Designing an antibody against a ribbon-helix-helix protein

A histidine sat in the middle of our site, with a greasy helical surface on one side and a pair of acidic residues on the other. It belonged to a ribbon-helix-helix domain-containing protein from an Alphaproteobacteria bacterium, and our binder was an antibody Fv. Every structure, and every judgment of whether a swap raised, lowered or preserved binding, was computed rather than measured.

The target sequence: MSKLRNRVISIYERKTSMRLATEEWTAFDDICKREQLKRKKLLELIEDHKAPNFGLTCYVRLFTIAYMHKLAKTAGLCKCANNDNKDVYRTFHEIS

The starting design: VH: EVQLQQSGAELVRPGASVKLSCKASGYLVSFIRIHWVKQTPVHGLEWIGAINLLVNIAVYNQKFKGKATLTADISSTTAYMELRSLTSEDSAVYFCISMTQLSGGDYWGQGTTLTVSS VL: DIVMTQSPSSLAVSAGEKVTLSCKSSQSLLDSEYKKYFLAWYQQKPGLSPTLLIYWASTRASGVPDRFTGSGSGTDFTLTITSVQAEDLAVYYCKQYLNGITFGGGTKLEIK

Predicted complex (target, then binder):
Amino acid sequence: MSKLRNRVISIYERKTSMRLATEEWTAFDDICKREQLKRKKLLELIEDHKAPNFGLTCYVRLFTIAYMHKLAKTAGLCKCANNDNKDVYRTFHEIS
Amino acid sequence: EVQLQQSGAELVRPGASVKLSCKASGYLVSFIRIHWVKQTPVHGLEWIGAINLLVNIAVYNQKFKGKATLTADISSTTAYMELRSLTSEDSAVYFCISMTQLSGGDYWGQGTTLTVSS
Amino acid sequence: DIVMTQSPSSLAVSAGEKVTLSCKSSQSLLDSEYKKYFLAWYQQKPGLSPTLLIYWASTRASGVPDRFTGSGSGTDFTLTITSVQAEDLAVYYCKQYLNGITFGGGTKLEIK
């Protein structure tokens, strides 16, 4: 079972903490690598552009899912991948 | 950094609808929120709403609900604003903007002039 | 909704003079998380898009001359231009961005 991991992060002139599952942190860090950004900088970009009344943690989860969904759609959900993996991924999208 | 290119001037009849566009280009533009602002001599600058290109969530000024509809196309990094049931009160210059609330980084489009005339 | 009131609506001054523009909000613009006033000032020269001068009430945006000074707190904010130049001919707007976005009505500055 994935464990929530708390990290303290400086965003501009304040510190905040975020609790995400290990898989969520891994996905977010993969976005950082792909975009060649430090975690702090991507979080600041997200904070600058998140919709009002969202908490930062909630918006980071939404951002991460939206980014990975766009990436999967662009790749055409690679037909050479295992169909079992795609079915599980699709199921999570359907219930969210 | 960010450049916003807006669609050209529009001359339309009352009662029609119009769809204005705002294409974003530059670094990391897929992640930004695009704001829309109306400018008239009488009312100055009025905020209409905003939409995030990636997350595709729109937020509206209550005054403009029912008048404006914001959409986005992430593949072309373009935000759209549709104005419906046009009247002479909708004649204005409309700007799209990338505004940050924390760092003061602003990028304004060049504006689109809409003229609603019989 | 936060109401923003600017004064005066217009003024004309000679080059080199000091001008002070007022912007008042219907409620405090202090953000509790960042401990900053979410108030900005914009300059719009004739025929151009607005440009940002000041954010967080008193922080100059990059490239803005130091003759532009933002000040104030709570609900009362001021833009001061200490030595007005001919190129400062513009309409000046304040904006709150604490809860939604609201612009003030603007102040037209003319140079005699």
């Amino acid at each position: 079972m994935s464990k929530l991991r708390n990290r303290v992060i400086s965003i501009y002139e304040r510190k905040t903490s975020m609790r995400l599952a290990t898989e969520e942190w891994t996905a977010f860090d993969d976005i950082c690598k792909r975009e060649q950004l430090k975690r702090k900088k991507l979080l600041e970009l997200i904070e600058d552009h998140k919709a009002p009344n969202f908490g930062l943690t909630c918006y980071v989860r939404l951002f991460t899912i939206a980014y990975m969904h766009k990436l999967a759609k662009t790749a055409g959900l690679c037909k050479c991948a295992n169909n079992d993996n795609k079915d599980v991924y699709r199921t999570f999208h359907e219930i969210s | 950094e960010v450049q916003l290119q807006q669609s050209g001037a529009e001359l339309v009849r009352p009662g029609a609808s119009v769809k204005l566009s705002c294409k974003a280009s530059g670094y990391l533009v897929s992640f930004i929120r695009i704001h829309w602002v109306k400018q008239t001599p009488v009312h100055g600058l009025e905020w209409i709403g905003a939409i995030n290109l990636l997350v595709n969530i729109a937020v509206y000024n209550q005054k403009f609900k029912g008048k404006a509809t914001l959409t986005a196309d992430i593949s072309s990094t373009t935000a759209y604003m549709e104005l419906r049931s046009l009247t002479s009160e909708d004649s204005a210059v409309y700007f799209c903007i990338s505004m940050t609330q924390l760092s003061g980084g602003d990028y304004w489009g060049q504006g689109t002039t809409l003229t609603v005339s019989s | 909704d936060i109401v923003m009131t600017q004064s005066p609506s217009s003024l004309a001054v000679s080059a080199g003079e000091k001008v002070t523009l007022s912007c008042k909000s219907s409620q405090s613009l202090l953000d509790s998380e960042y401990k900053k006033y979410f108030l900005a000032w914009y300059q719009q020269k004739p025929g151009l898009s607005p440009t940002l001068l000041i954010y967080w009430a008193s922080t100059r945006a990059s490239g803005v001359p130091d003759r532009f000074t933002g000040s104030g707190s709570g609900t009362d904010f001021t833009l001061t231009i200490t030595s007005v130049q001919a190129e400062d001919l513009a309409v000046y707007y304040c904006k709150q961005y604490l809860n939604g976005i609201t612009f003030g009505g603007g102040t037209k500055l003319e140079i005699k």

I'll mark the antibody's heavy and light chains H: and L:, numbering each sequentially, and leave target residues unprefixed. At the start, CDR-H1 lay against that histidine, His49, and the hydrophobic patch around Leu45 and Phe63, with CDR-H2 alongside. CDR-H3 faced Glu47 and Asp48, and CDR-L1 reached Arg14. Each trial began from the best design so far, the parent sequence.

The first trial swapped H:Leu54 to Ile in CDR-H2 and H:Gln101 to Arg in CDR-H3, and the prediction placed it above the parent sequence. The isoleucine covered Phe63, Ala66 and Tyr67, as the leucine had. The glutamine had made no lasting contact, whereas the arginine formed a salt bridge with Glu47 and hydrogen bonds to Glu47 and Asp48. A positive charge plausibly suited those acids, though the swaps were not separated here. Both were carried forward.

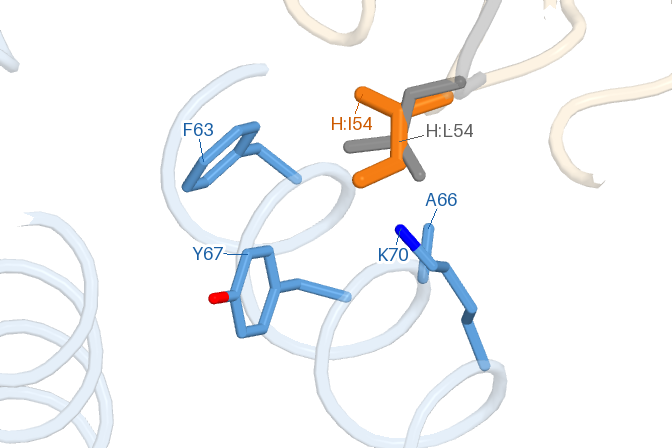
H:Leu54 to Ile beside Phe63, Ala66, Tyr67 and Lys70, with the old side chain gray, the new one orange and the target's residues blue. The close-ups each come from a single predicted structure, whose polar contacts are dashed; some don't hold up in repeat predictions, and the text doesn't count them.

With H:Leu28 to Phe in CDR-H1, the binder was predicted to bind less readily. The ring touched the same Leu37 and Leu45, while H:Ile32 and H:Arg33 lost contacts with His49. Perhaps the added bulk unsettled the loop.

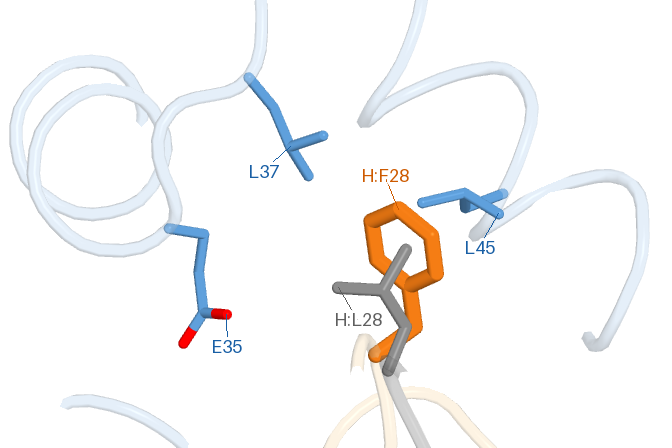
H:Leu28 to Phe, with Glu35, Leu37 and Leu45.

For H:Asn52 to Tyr in CDR-H2, the computed verdict was much worse. The asparagine had hydrogen-bonded to Tyr59 and the His49 backbone. Tyrosine gave up both bonds and leaned on Lys50, probably too large for the original space.

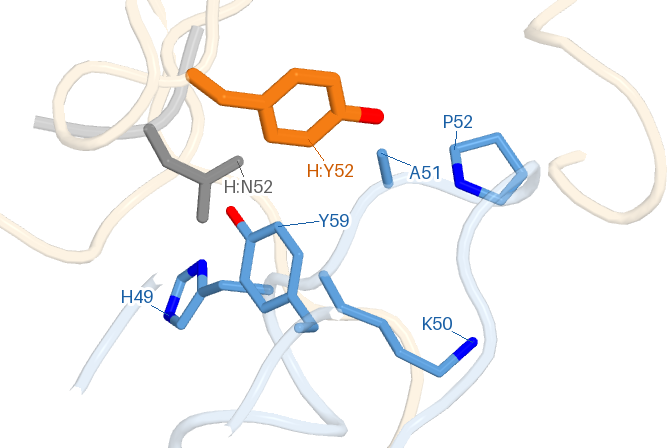
H:Asn52 to Tyr, with His49, Lys50, Ala51, Pro52 and Tyr59.

H:Phe31 to Val, in CDR-H1, was expected to come out behind the parent sequence. The ring had nestled among Glu35, Leu45, Phe63 and Tyr67. Valine held no steady contact, apparently too short to reach them.

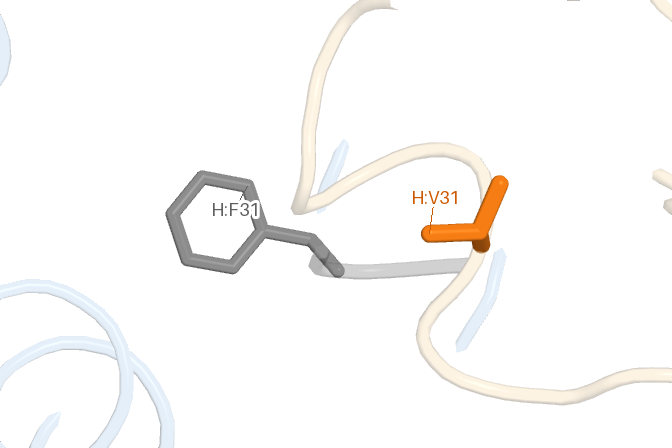
H:Phe31 to Val, with the old binder overlaid on the new pose and no target residue near enough to draw.

Next door, H:Ser30 to Gln was ranked above the parent sequence by the calculation. Serine had only grazed Lys70, but glutamine hydrogen-bonded to Glu35, its longer reach seemingly putting an amide beside that acid. The glutamine stayed.

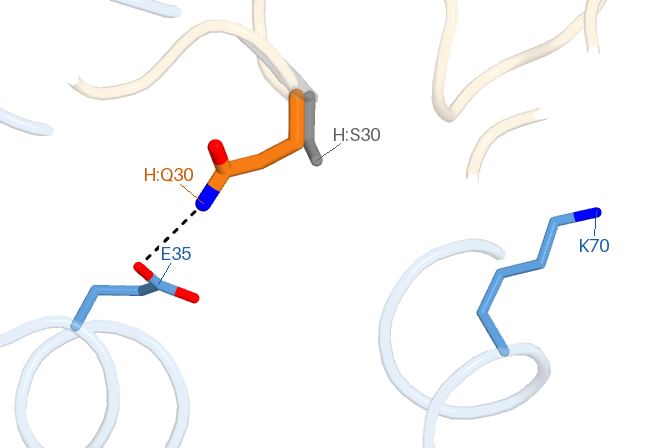
H:Ser30 to Gln, with Glu35 and Lys70.

Pairing H:Ile32 to Val with H:Arg101 to Gly gave a binder predicted to bind far less readily. Valine still rested on His49, but glycine kept none of the arginine's contacts with Glu47 and Asp48. I suspected the glycine, although this pair alone could not settle it.

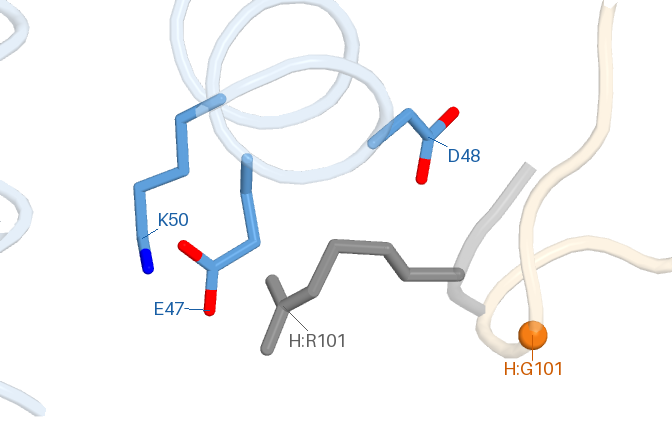
H:Arg101 to Gly, with Glu47, Asp48 and Lys50.

H:Phe31 to Val came up again, now beside H:Gln30, and the modelled verdict was much worse. The ring's contacts with Glu35, Leu42, Leu45 and Phe63 vanished, and the binder shifted, breaking the H:Gln30 hydrogen bond. H:Leu28 moved onto Phe63 and Tyr67, which suggested that the ring had been holding the loop in position.

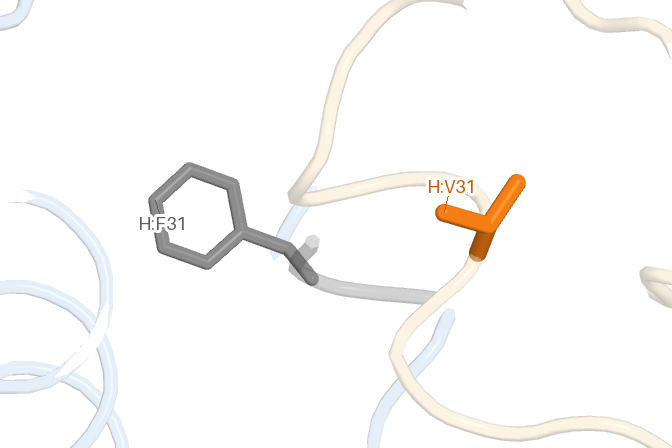
H:Phe31 to Val, with the old binder superimposed on the new pose and no target residue within drawing range.

If tested, H:Asn52 to Arg would be expected to fall far behind the parent sequence. Yet arginine kept both of the asparagine's hydrogen bonds and added packing against His49, Tyr59 and Phe63. Its neighbour H:Val55 left Tyr59 and Leu62, so crowding was again a likely cost. More contacts did not guarantee a better prediction.

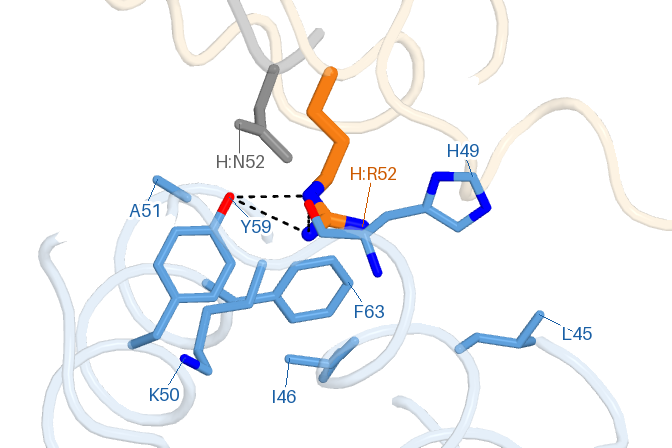
H:Asn52 to Arg, with Leu45, Ile46, His49, Lys50, Ala51, Tyr59 and Phe63.

Over in CDR-L1, the prediction put L:Glu33 to Lys about level with the parent sequence, and it was not kept. Glutamate had paired with Arg14 while lying near the like-charged Glu47. Lysine paired with Glu47 while lying near Arg14 and Lys50, and H:Arg101 lost its salt bridge. Either charge, it seemed, met both attraction and repulsion.

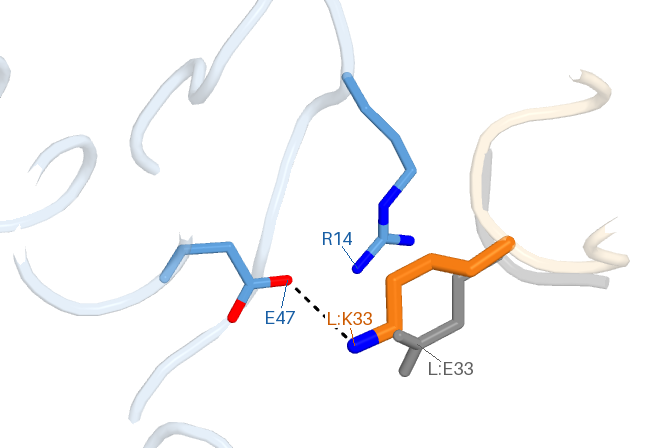
L:Glu33 to Lys, with Arg14 and Glu47.

After H:Arg101 to Glu, the binder was predicted to bind far less readily. No reliable pose emerged, so I couldn't read new contacts. Presumably a negative charge was unwelcome where arginine had engaged Glu47 and Asp48.

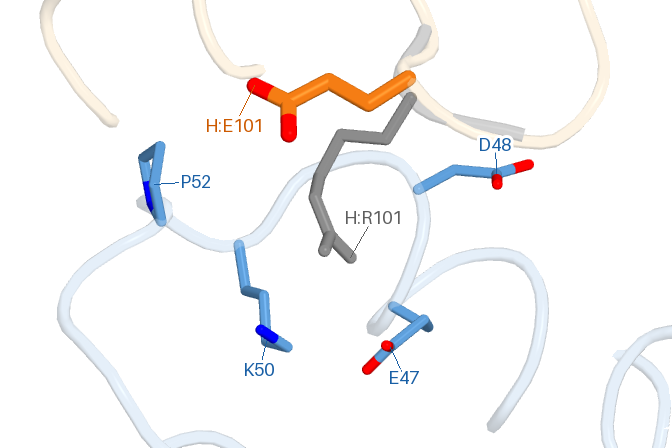
H:Arg101 to Glu, with Glu47, Asp48, Lys50 and Pro52.

For H:Arg33 to Trp in CDR-H1, together with H:Arg101 to Asn, the computed verdict was worse. Tryptophan left His49 to lie against Lys50, Ala51, Phe54 and Tyr59. Asparagine hydrogen-bonded to the backbones of Glu47, Asp48 and Lys50, but could make no salt bridge. Either loss might have mattered.

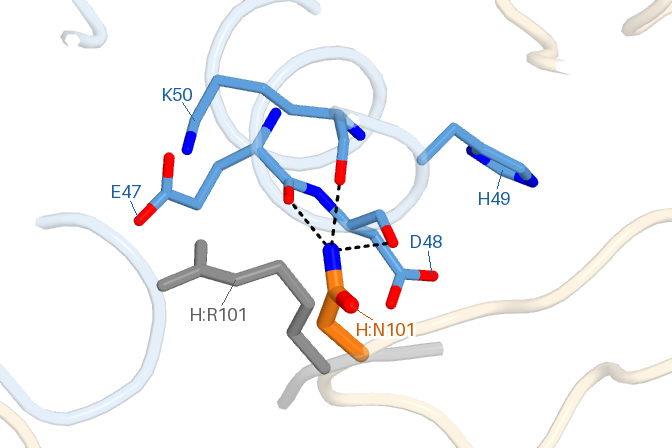
H:Arg101 to Asn, with Glu47, Asp48, His49 and Lys50.

H:Phe31 to Tyr, combined with L:Tyr34 to Phe in CDR-L1, was expected to finish far behind the parent sequence. The binder shifted, and the new tyrosine merely brushed Lys70, perhaps because its hydroxyl did not suit the greasy patch. The light-chain ring, stripped of its hydroxyl, stayed on Arg14 but lost its hydrogen bonds to Arg14 and Glu47. I couldn't divide the blame.

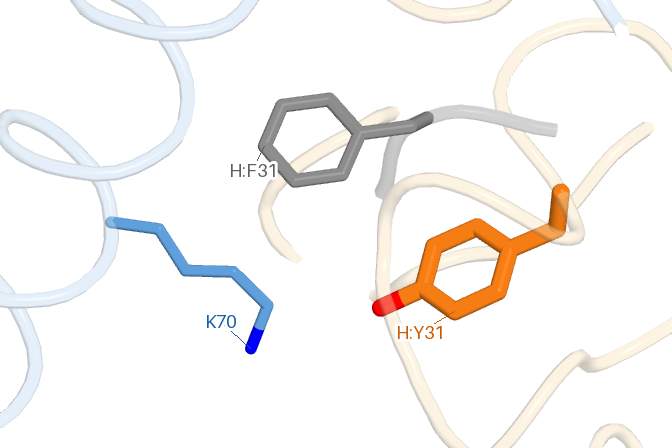
H:Phe31 to Tyr, with Lys70 drawn and the old binder overlaid on the new pose.

The calculation placed H:Leu102 to Lys, in CDR-H3, below the parent sequence. Lysine kept the leucine's packing on Tyr12 and Glu47 and added a salt bridge to Glu47, but H:Arg101 lost its own. The adjacent positive charges may have competed, or Tyr12 may have preferred a nonpolar neighbour.

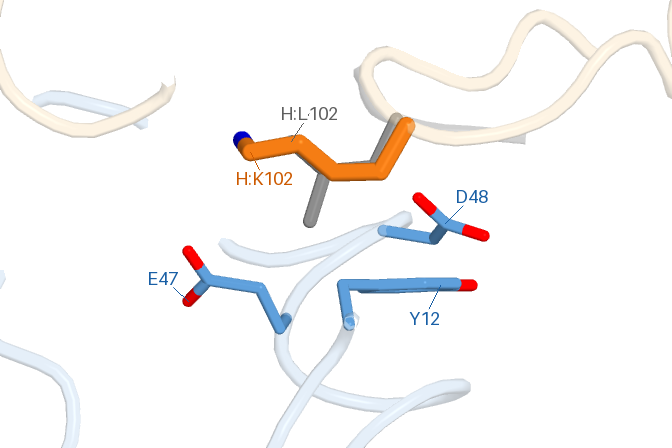
H:Leu102 to Lys, with Tyr12, Glu47 and Asp48.

With H:Ile32 to Val alone, the binder was predicted to bind much as before, and the parent sequence stood. Both side chains rested on His49. That pointed to H:Gly101 as the cause of the earlier pair's large drop.

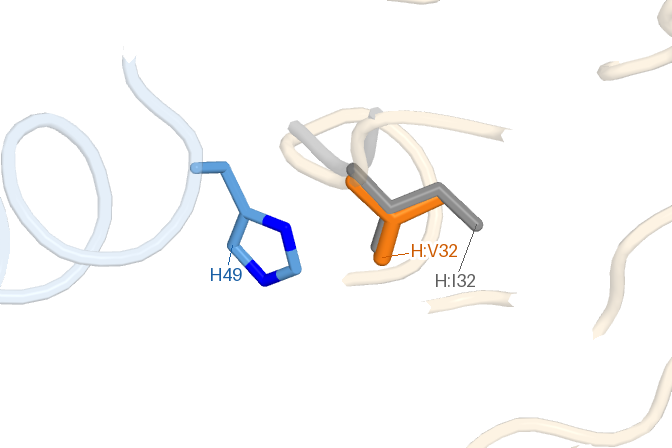
H:Ile32 to Val, with His49.

For H:Arg33 to Ser, the modelled verdict was improved binding. Serine gave up packing on Ala51, but kept the arginine's His49 contacts and added a hydrogen bond to that residue's backbone. Nearby, H:Trp47 met Pro52, and H:Asn52 traded its hydrogen bonds for packing on Tyr59. A small polar side chain probably let the surfaces settle together. This became the parent sequence.

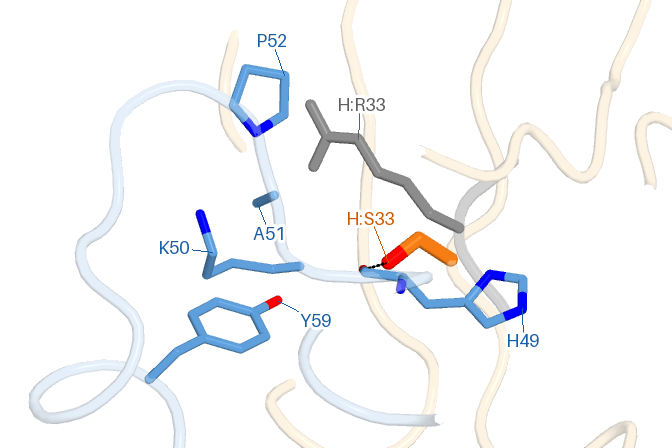
H:Arg33 to Ser, with His49, Lys50, Ala51, Pro52 and Tyr59.

H:Asn52 to Tyr, joined by H:Thr100 to Gly in CDR-H3, was expected to trail the parent sequence. Tyrosine left Tyr59 for the stretch from His49 to Pro52, and glycine hardly reached Asp48, where threonine had packed. The binder shifted and lost its H:Gln30 bond to Glu35. This fitted the earlier crowding, though the glycine may have contributed.

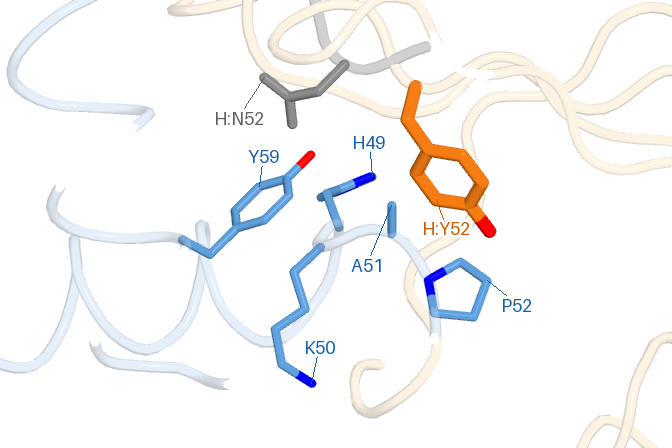
H:Asn52 to Tyr, with His49, Lys50, Ala51, Pro52 and Tyr59.

The prediction placed H:Leu28 to Phe with H:Phe31 to Val far below the parent sequence. Valine again found no steady partner, and as the binder shifted, the new ring left Leu45 for Phe63 and Ala66. H:Gln30 lost Glu35, and H:Ser33 lost contacts with His49. A ring elsewhere in the loop apparently could not stand in for H:Phe31.

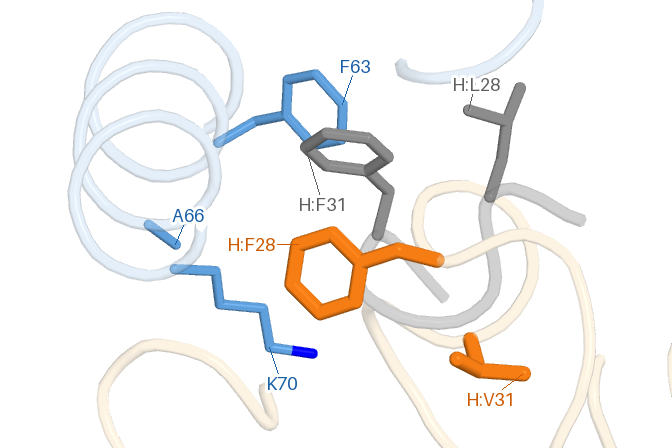
H:Leu28 to Phe and H:Phe31 to Val, with Phe63, Ala66 and Lys70 drawn and the old binder overlaid on the new pose.

The best design overall carried H:Ser30 to Gln, H:Arg33 to Ser, H:Leu54 to Ile and H:Gln101 to Arg. It was predicted to bind far better than the start, with a confidently modelled interface.

The final design: VH: EVQLQQSGAELVRPGASVKLSCKASGYLVQFISIHWVKQTPVHGLEWIGAINLIVNIAVYNQKFKGKATLTADISSTTAYMELRSLTSEDSAVYFCISMTRLSGGDYWGQGTTLTVSS VL: DIVMTQSPSSLAVSAGEKVTLSCKSSQSLLDSEYKKYFLAWYQQKPGLSPTLLIYWASTRASGVPDRFTGSGSGTDFTLTITSVQAEDLAVYYCKQYLNGITFGGGTKLEIK

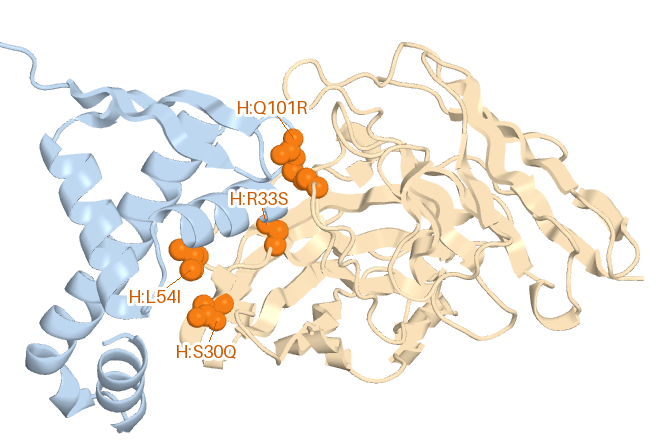
The whole final complex, with the target pale blue, the binder pale orange and the side chains changed from the start as orange spheres.

So what did this target want? On its hydrophobic patch, the predictions favored H:Phe31 against Leu37, Leu42, Leu45 and Phe63, with H:Leu28 and an aliphatic residue at H:54 alongside, and H:Gln30 reaching Glu35. Around His49 they favored modest side chains: serine at H:33, asparagine at H:52, and isoleucine or valine at H:32. At Glu47 and Asp48 they favored H:Arg101, beside a nonpolar H:Leu102, while L:33 tolerated either charge. They argued against shrinking H:Phe31, adding bulk at H:28 or H:52, putting glycine or glutamate at H:101, or placing a second positive charge at H:102.